Minibinder design against a VTC domain protein from Eubacteriales

Target sequence: MAAELQVRRYEEKYLLAPAQAAALGQLLDGVLPRDKYSAEGAYFIRSLYFDTPGNGDYQDKLLGVSERRKLRLRLYDLQTAQLKLEIKAKRAKTSHKQSVLLDRDAAQALIAGDAAPLLAGGPAARAAYALMQGESRIPAALIDYERTAWVFPVGRARITLDSHVRASKSQSLFADDVPMVEVLAPKTILEIKYDQPLPPWLGRMLSSIPGTPLSVSKYALARATLY

Starting binder, 91 residues: MNLKAYLLKVGVKTPANFTQKLLLEKDGEIIEAFEMVWEDLEQKAKKLDEEKAEEVKKLIEENPEKTVVIGDLSEEEFEEFIKLYVKVEED

This is the structural model for those sequences.
Amino acid sequence: MAAELQVRRYEEKYLLAPAQAAALGQLLDGVLPRDKYSAEGAYFIRSLYFDTPGNGDYQDKLLGVSERRKLRLRLYDLQTAQLKLEIKAKRAKTSHKQSVLLDRDAAQALIAGDAAPLLAGGPAARAAYALMQGESRIPAALIDYERTAWVFPVGRARITLDSHVRASKSQSLFADDVPMVEVLAPKTILEIKYDQPLPPWLGRMLSSIPGTPLSVSKYALARATLY
Amino acid sequence: MNLKAYLLKVGVKTPANFTQKLLLEKDGEIIEAFEMVWEDLEQKAKKLDEEKAEEVKKLIEENPEKTVVIGDLSEEEFEEFIKLYVKVEED
Repeated sequence: MAAELQVRRYEEKYLLAPAQAAALGQLLDGVLPRDKYSAEGAYFIRSLYFDTPGNGDYQDKLLGVSERRKLRLRLYDLQTAQLKLEIKAKRAKTSHKQSVLLDRDAAQALIAGDAAPLLAGGPAARAAYALMQGESRIPAALIDYERTAWVFPVGRARITLDSHVRASKSQSLFADDVPMVEVLAPKTILEIKYDQPLPPWLGRMLSSIPGTPLSVSKYALARATLY
Repeated sequence: MNLKAYLLKVGVKTPANFTQKLLLEKDGEIIEAFEMVWEDLEQKAKKLDEEKAEEVKKLIEENPEKTVVIGDLSEEEFEEFIKLYVKVEED
């Protein structure tokens, strides 16, 4: 692709049993540093995914449509003053991630179907507004998990373990008492992202704990479980 | 022909902020040793002299359960490991 500026990323996902996840975490701790968010242990992630009333984003993922969108609110602490609205768009061989920083009131407005707070923002907020306005995206799934992440300093490799994946139909983004359904219990998701092939020794280390390949997203898994 | 790398964390403040010892051996003989300081994904490494390298070997022998061993490295992998994993500061 001449003149194309998009950086290609390899991504692999695997399911691990609890003993496998623990063993791999110990190996990774001995070799790689954790990212700063994992410095105190696994960190909480909550995401509220939006979809069209006809579940278009879910269906597009299942059917492998070449132009896809994901829209979600994401936070790391239920008491946060600000959180991100994230847009992931894929067209042909390009993908973008845009983020809009929102306060709690703006996030609640979006959950209630009021996208007006986005009109006052910059380019990313206008893109989010256009996406929501075009197909009336509404809350579809609330997904919680805990993440531990390691970074290999060369090649921008990032290895994550996402444990205790659980989901709800609830829209109560900031509530601490949301009833959750386990999505993958007791399994953990191993995700490996990198720009260049991993060094063979690192590949062998990861393969010494053979997970089961996973081809679907957390959102798709949550939808299959909840509905 | 039997190339191994031994990694042992020391001085752990957090999982992202620690000091690590690296010992490189060929057929049981010390080739090189390093002290690597990790601070929020940045590494600074210092090559250790022979006396310090022997101290690292003793420390590894005293802490086998805390030591990660990367064995069965080819000569190519061994050189690549040093080049890619260790960010040595030059004098």

The target's site combined a helical stretch around Gly30 and Val31, the loop from Pro33 to Asp35, a patch around Val151 to Val154, and a helix bearing Trp201 and Arg204. The starting binder laid strands and loops across the first three and set its second helix against the last two. All structures and binding effects were predicted from modelled interfaces, and none was measured.

With Leu7Ile and Glu80Tyr together, predicted association was on par with the starting design, which remained the current lead. In the binder's first strand, isoleucine lay against target Val31 as leucine had, suggesting that either aliphatic shape could serve. In the second helix, Glu80 had only grazed target Pro199 and Pro200, and tyrosine found no lasting contact.

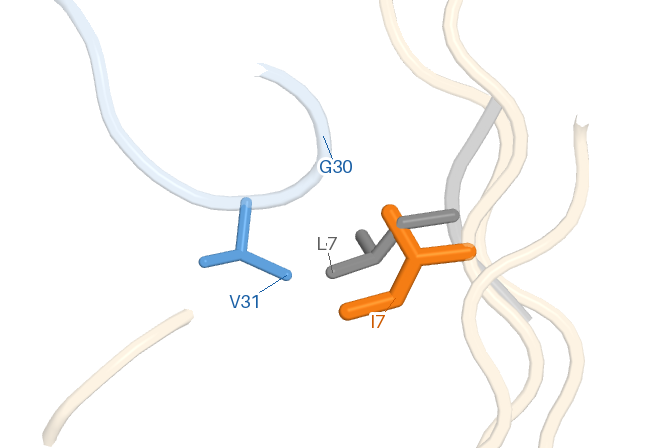
Leu7Ile beside target Gly30 and Val31, with the old side chain gray, the new one orange and target residues blue. Each close-up shows one of several predicted models, with close polar atoms joined by dashes; the text goes by what most predictions agree on, which may be fewer bonds.

Phe18Ile was expected to leave binding about unchanged and was not kept. The second-strand phenylalanine had rested on target Pro33, whereas isoleucine merely brushed Leu32 and Pro33. Binder Leu41 also lost its contact with Pro33, so close coverage of that proline by these residues seemed dispensable.

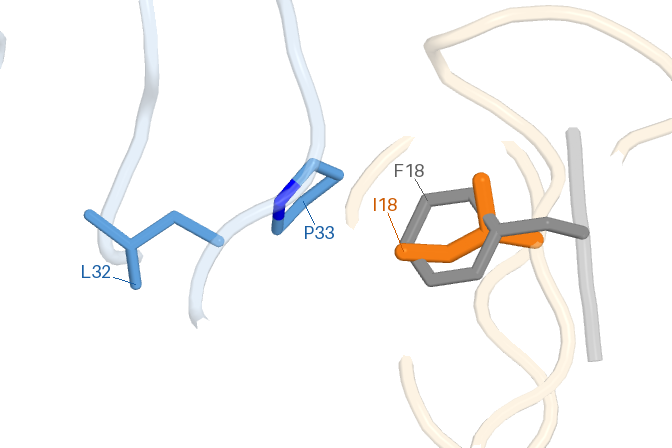
Phe18Ile beside target Leu32 and Pro33.

Carrying Val68Leu, the modelled complex appeared less stable than the current lead. Valine, in the fifth strand, had fitted against target Gly30 and Val31, while the variant could not be placed reliably. Leucine's branch, one carbon farther out, may have fitted poorly against this helix.

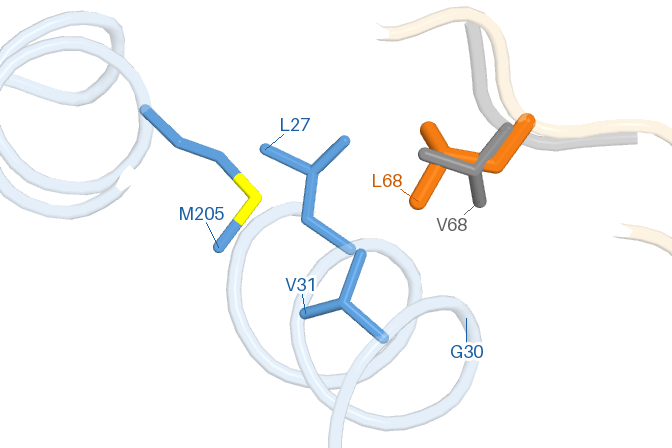
Val68Leu among target Leu27, Gly30, Val31 and Met205.

The Ala16Ile variant was predicted to bind far less strongly than the current lead. The loop alanine had sat at the edge of target Arg34 and Asp35, and no dependable arrangement emerged with isoleucine. A bulky side chain may have crowded the meeting of the two loops.

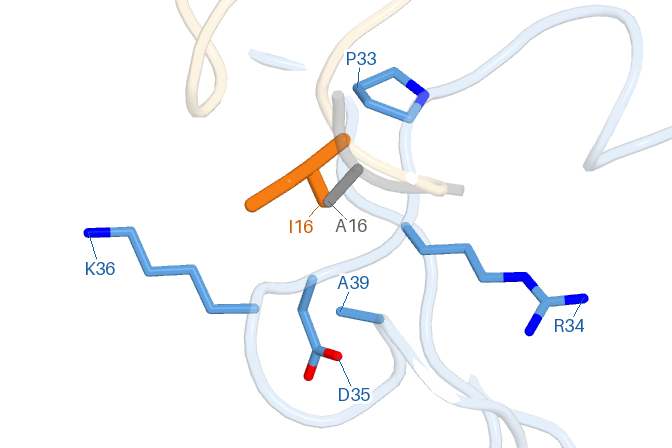
Ala16Ile near target Arg34, Asp35 and Ala39.

The Glu77Ser variant looked like a worse binder in the prediction. Glutamate had reached from the second helix to form a salt bridge with target Arg204. Short, neutral serine could not supply that pairing, a plausible cause of the loss, although the variant's placement was uncertain.

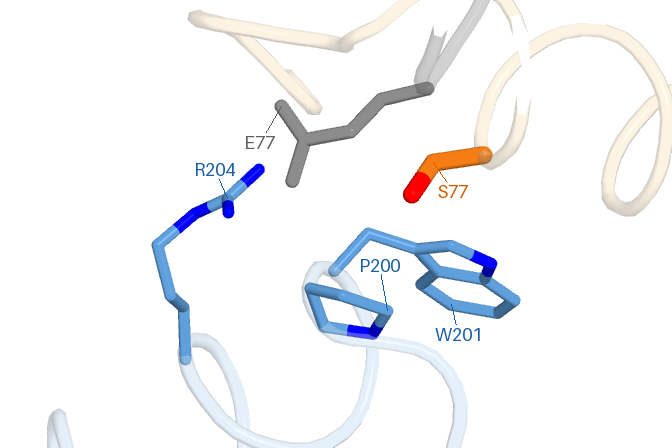
Glu77Ser near target Pro200, Trp201 and Arg204.

The Asp40Arg complex was computed to hold together less tightly than the current lead. This loop aspartate had no persistent target contact, and the variant's position was unresolved, so contacts did not explain the result. Repulsion between arginine and nearby target Lys36 was one possibility.

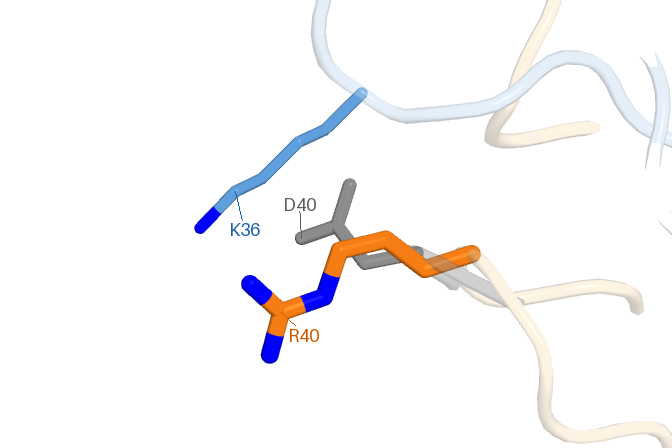
Asp40Arg near target Lys36.

For Thr14Asn, predicted association was favored, and the variant became the current lead. Both threonine and asparagine, at the end of the first strand, only skimmed target Ala39. Contacts left the gain unexplained, though asparagine may have better suited the backbone entering the loop.

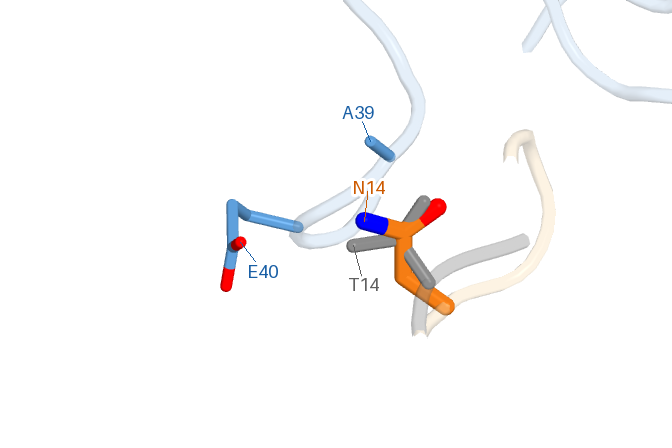
Thr14Asn beside target Ala39 and Glu40.

Leu7Lys was expected to weaken binding greatly. Leucine had covered target Val31, and the lysine variant had no reliable placement. Since isoleucine had been tolerated, the likely problem was bringing a charge onto a nonpolar surface.

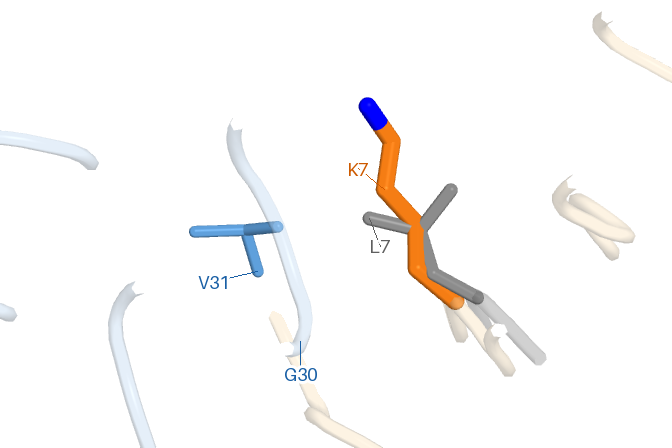
Leu7Lys beside target Gly30 and Val31.

With Pro15Ile, the modelled complex appeared far less stable than the current lead. The loop proline had nestled against target Arg34 and Ala39 and formed a backbone-to-backbone hydrogen bond with Arg34. The variant's arrangement was uncertain, but losing the ring plausibly loosened a loop shaped for that bond.

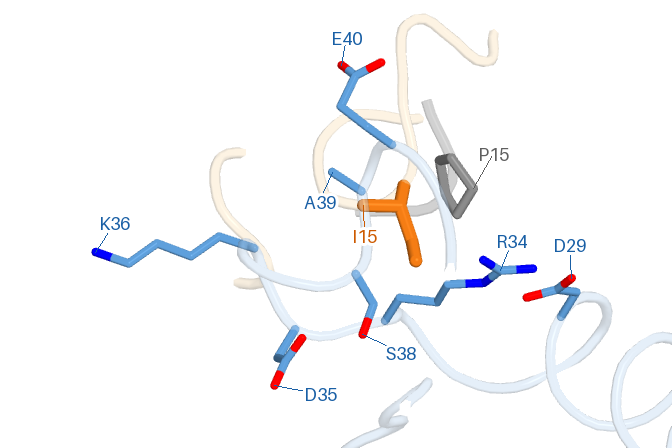
Pro15Ile, laid onto the earlier design's pose, near target Arg34, Asp35 and Ala39.

The variant combining Val68Met and Gly71Asp was predicted to bind more strongly and became the current lead. Methionine kept valine's contacts with target Gly30 and Val31 and also reached Leu27, perhaps because its flexible, unbranched chain could fit where leucine's could not. Farther along the strand, Asp71 lightly touched target Arg204, where glycine had made no stable contact. Binder Asp40, Leu41 and Ile70 gained contacts with target Lys36, Asp35 and Val31, respectively, while binder Gln20 lost its hydrogen bond to the Gly30 backbone. Neither substitution could be credited alone.

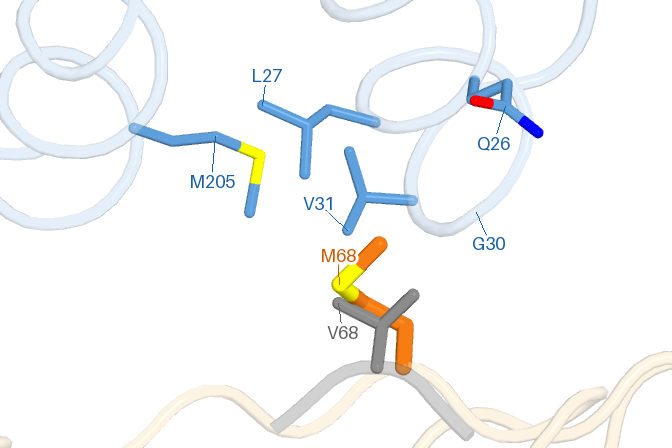
Val68Met among target Leu27, Gly30, Val31 and Met205.

The variant with Pro15Leu and Trp38Phe looked like a far worse binder in the prediction. Leucine preserved proline's contacts and added a backbone hydrogen bond with target Ala39. In the third strand, phenylalanine met target Pro33 and Pro153 as tryptophan had. These contacts did not account for the loss. The earlier isoleucine result cast suspicion on removing proline, but the smaller aromatic could also have contributed.

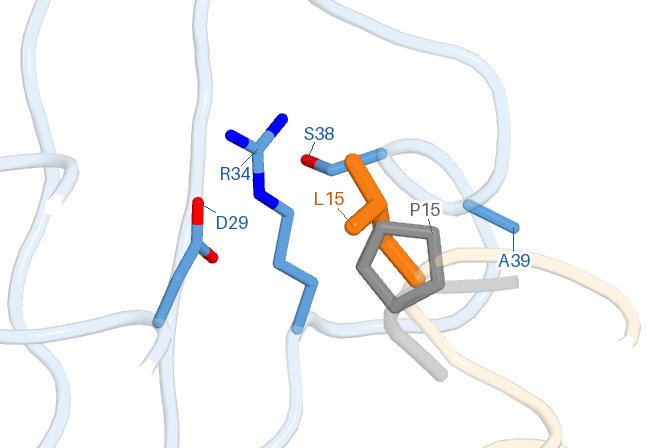
Pro15Leu near target Arg34, Ser38 and Ala39.

The Pro15Val complex was computed to be far less tightly bound than the current lead, and no trustworthy arrangement replaced proline's fit against target Arg34 and Ala39. Valine is close to proline in size, so the shared feature of the variants here was more likely lost backbone constraint than excess bulk.

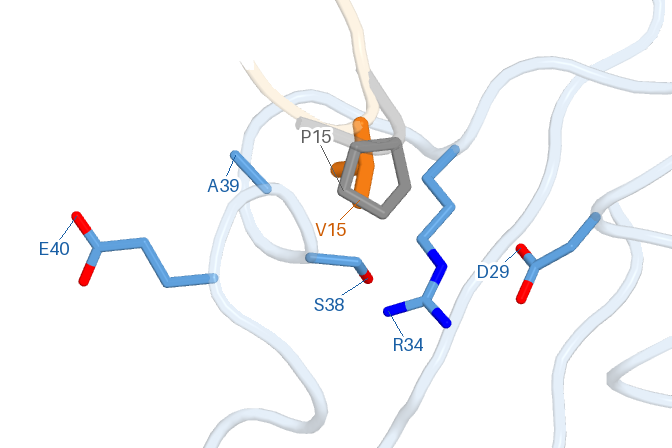
Pro15Val near target Arg34, Ala39 and Glu40.

For Glu77Asp, predicted association was disfavored relative to the current lead, in which glutamate both paired with target Arg204 and hydrogen-bonded to the Trp201 backbone. Aspartate kept the salt bridge but simply leaned against Trp201. Binder Ala16 and Met68 lost contacts with target Ala39 and Val31, respectively. Gains elsewhere, including a salt bridge from binder Asp72 to Arg204, evidently did not compensate. Together with the serine result, this suggested that reach mattered as well as charge.

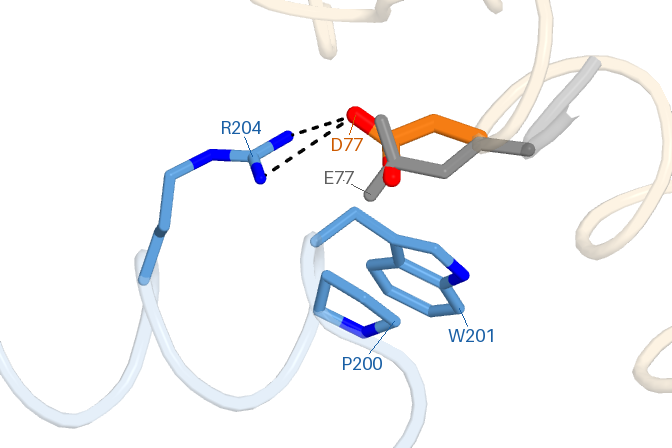
Glu77Asp near target Pro200, Trp201 and Arg204.

Asp72Phe was expected to strengthen binding and was carried forward as the current lead. The backbone of this fifth-strand aspartate had hydrogen-bonded to target Arg204. Phenylalanine instead lay against target Trp201, while binder Asp71 took over the backbone bond and binder Leu73 shifted from Trp201 to Arg204. The gain probably came from covering the broad indole with an aromatic ring while the polar link survived next door.

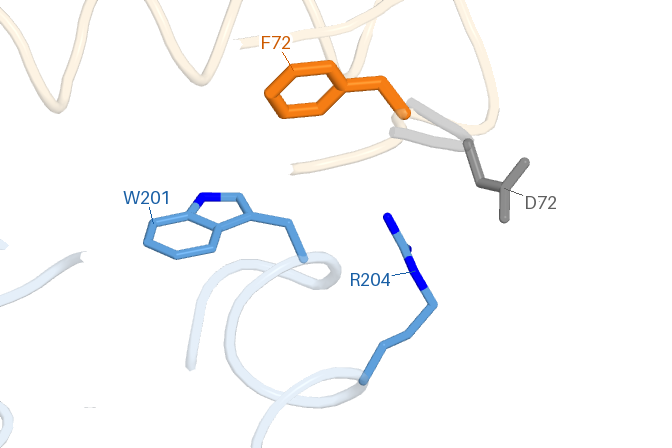
Asp72Phe beside target Trp201 and Arg204.

Carrying Ala53Glu, the modelled complex appeared about as stable as the current lead, which was retained. Neither side chain engaged the target from this position in the first helix, consistent with the added charge making little difference.

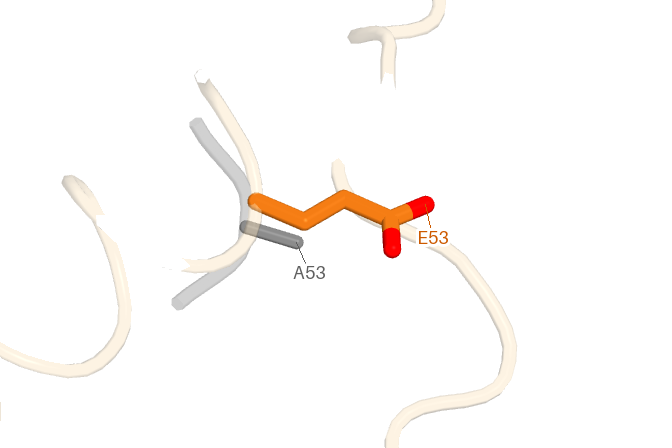
Ala53Glu, with no target residue close enough to be drawn.

The variant pairing Leu41Gly with Leu73Glu was predicted to bind about as strongly as the current lead and was not adopted. Both positions lay in loops. Glycine reduced leucine's packing against target Pro33, Asp35 and Val151 to glancing contacts with Pro33, Val151 and Pro153, and binder Pro15 lost touch with target Ala39. Glu73 stayed against target Arg204 and added a salt bridge. A loss and a gain may have cancelled, or both may have mattered little.

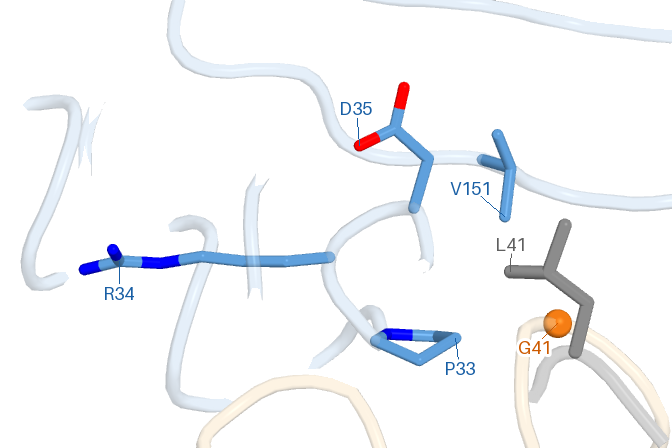
Leu41Gly near target Pro33, Arg34, Asp35 and Val151.

The best design carried Thr14Asn, Val68Met, Gly71Asp and Asp72Phe. It was predicted to bind far better than the start, with a confidently modelled interface.

Final binder: MNLKAYLLKVGVKNPANFTQKLLLEKDGEIIEAFEMVWEDLEQKAKKLDEEKAEEVKKLIEENPEKTMVIDFLSEEEFEEFIKLYVKVEED

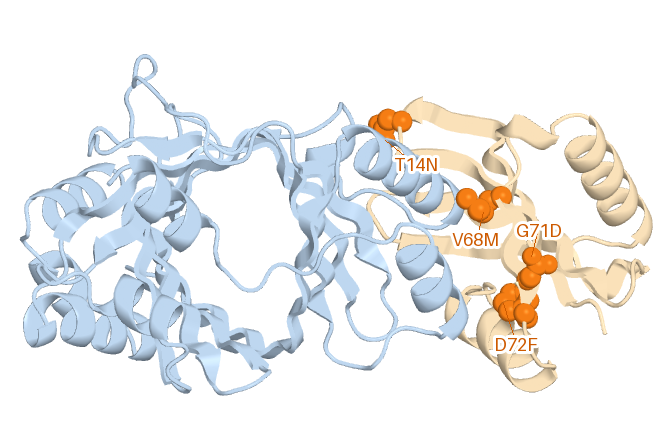
The whole final complex, with the target pale blue, the binder pale orange and side chains that differ from the start as orange spheres.

Overall, the predictions favored nonpolar cover for target Leu27, Gly30 and Val31, with an aliphatic residue at binder position 7 and methionine at 68, the latter tested only alongside Asp71. Around target Trp201 and Arg204, they favored an aromatic at 72 and a full-length glutamate at 77. Along the target's Arg34 loop, they favored proline at 15 and a small residue at 16, with asparagine preceding them at 14. Binder Ile70, Phe81 and Tyr85 also met Trp201, and Lys9, Gln20 and Tyr85 hydrogen-bonded to the target backbone from Asp29 to Val31, but none of these was varied. The predictions argued against lysine at 7, replacing Pro15, bulk at 16, arginine at 40, leucine at 68 and shortening Glu77.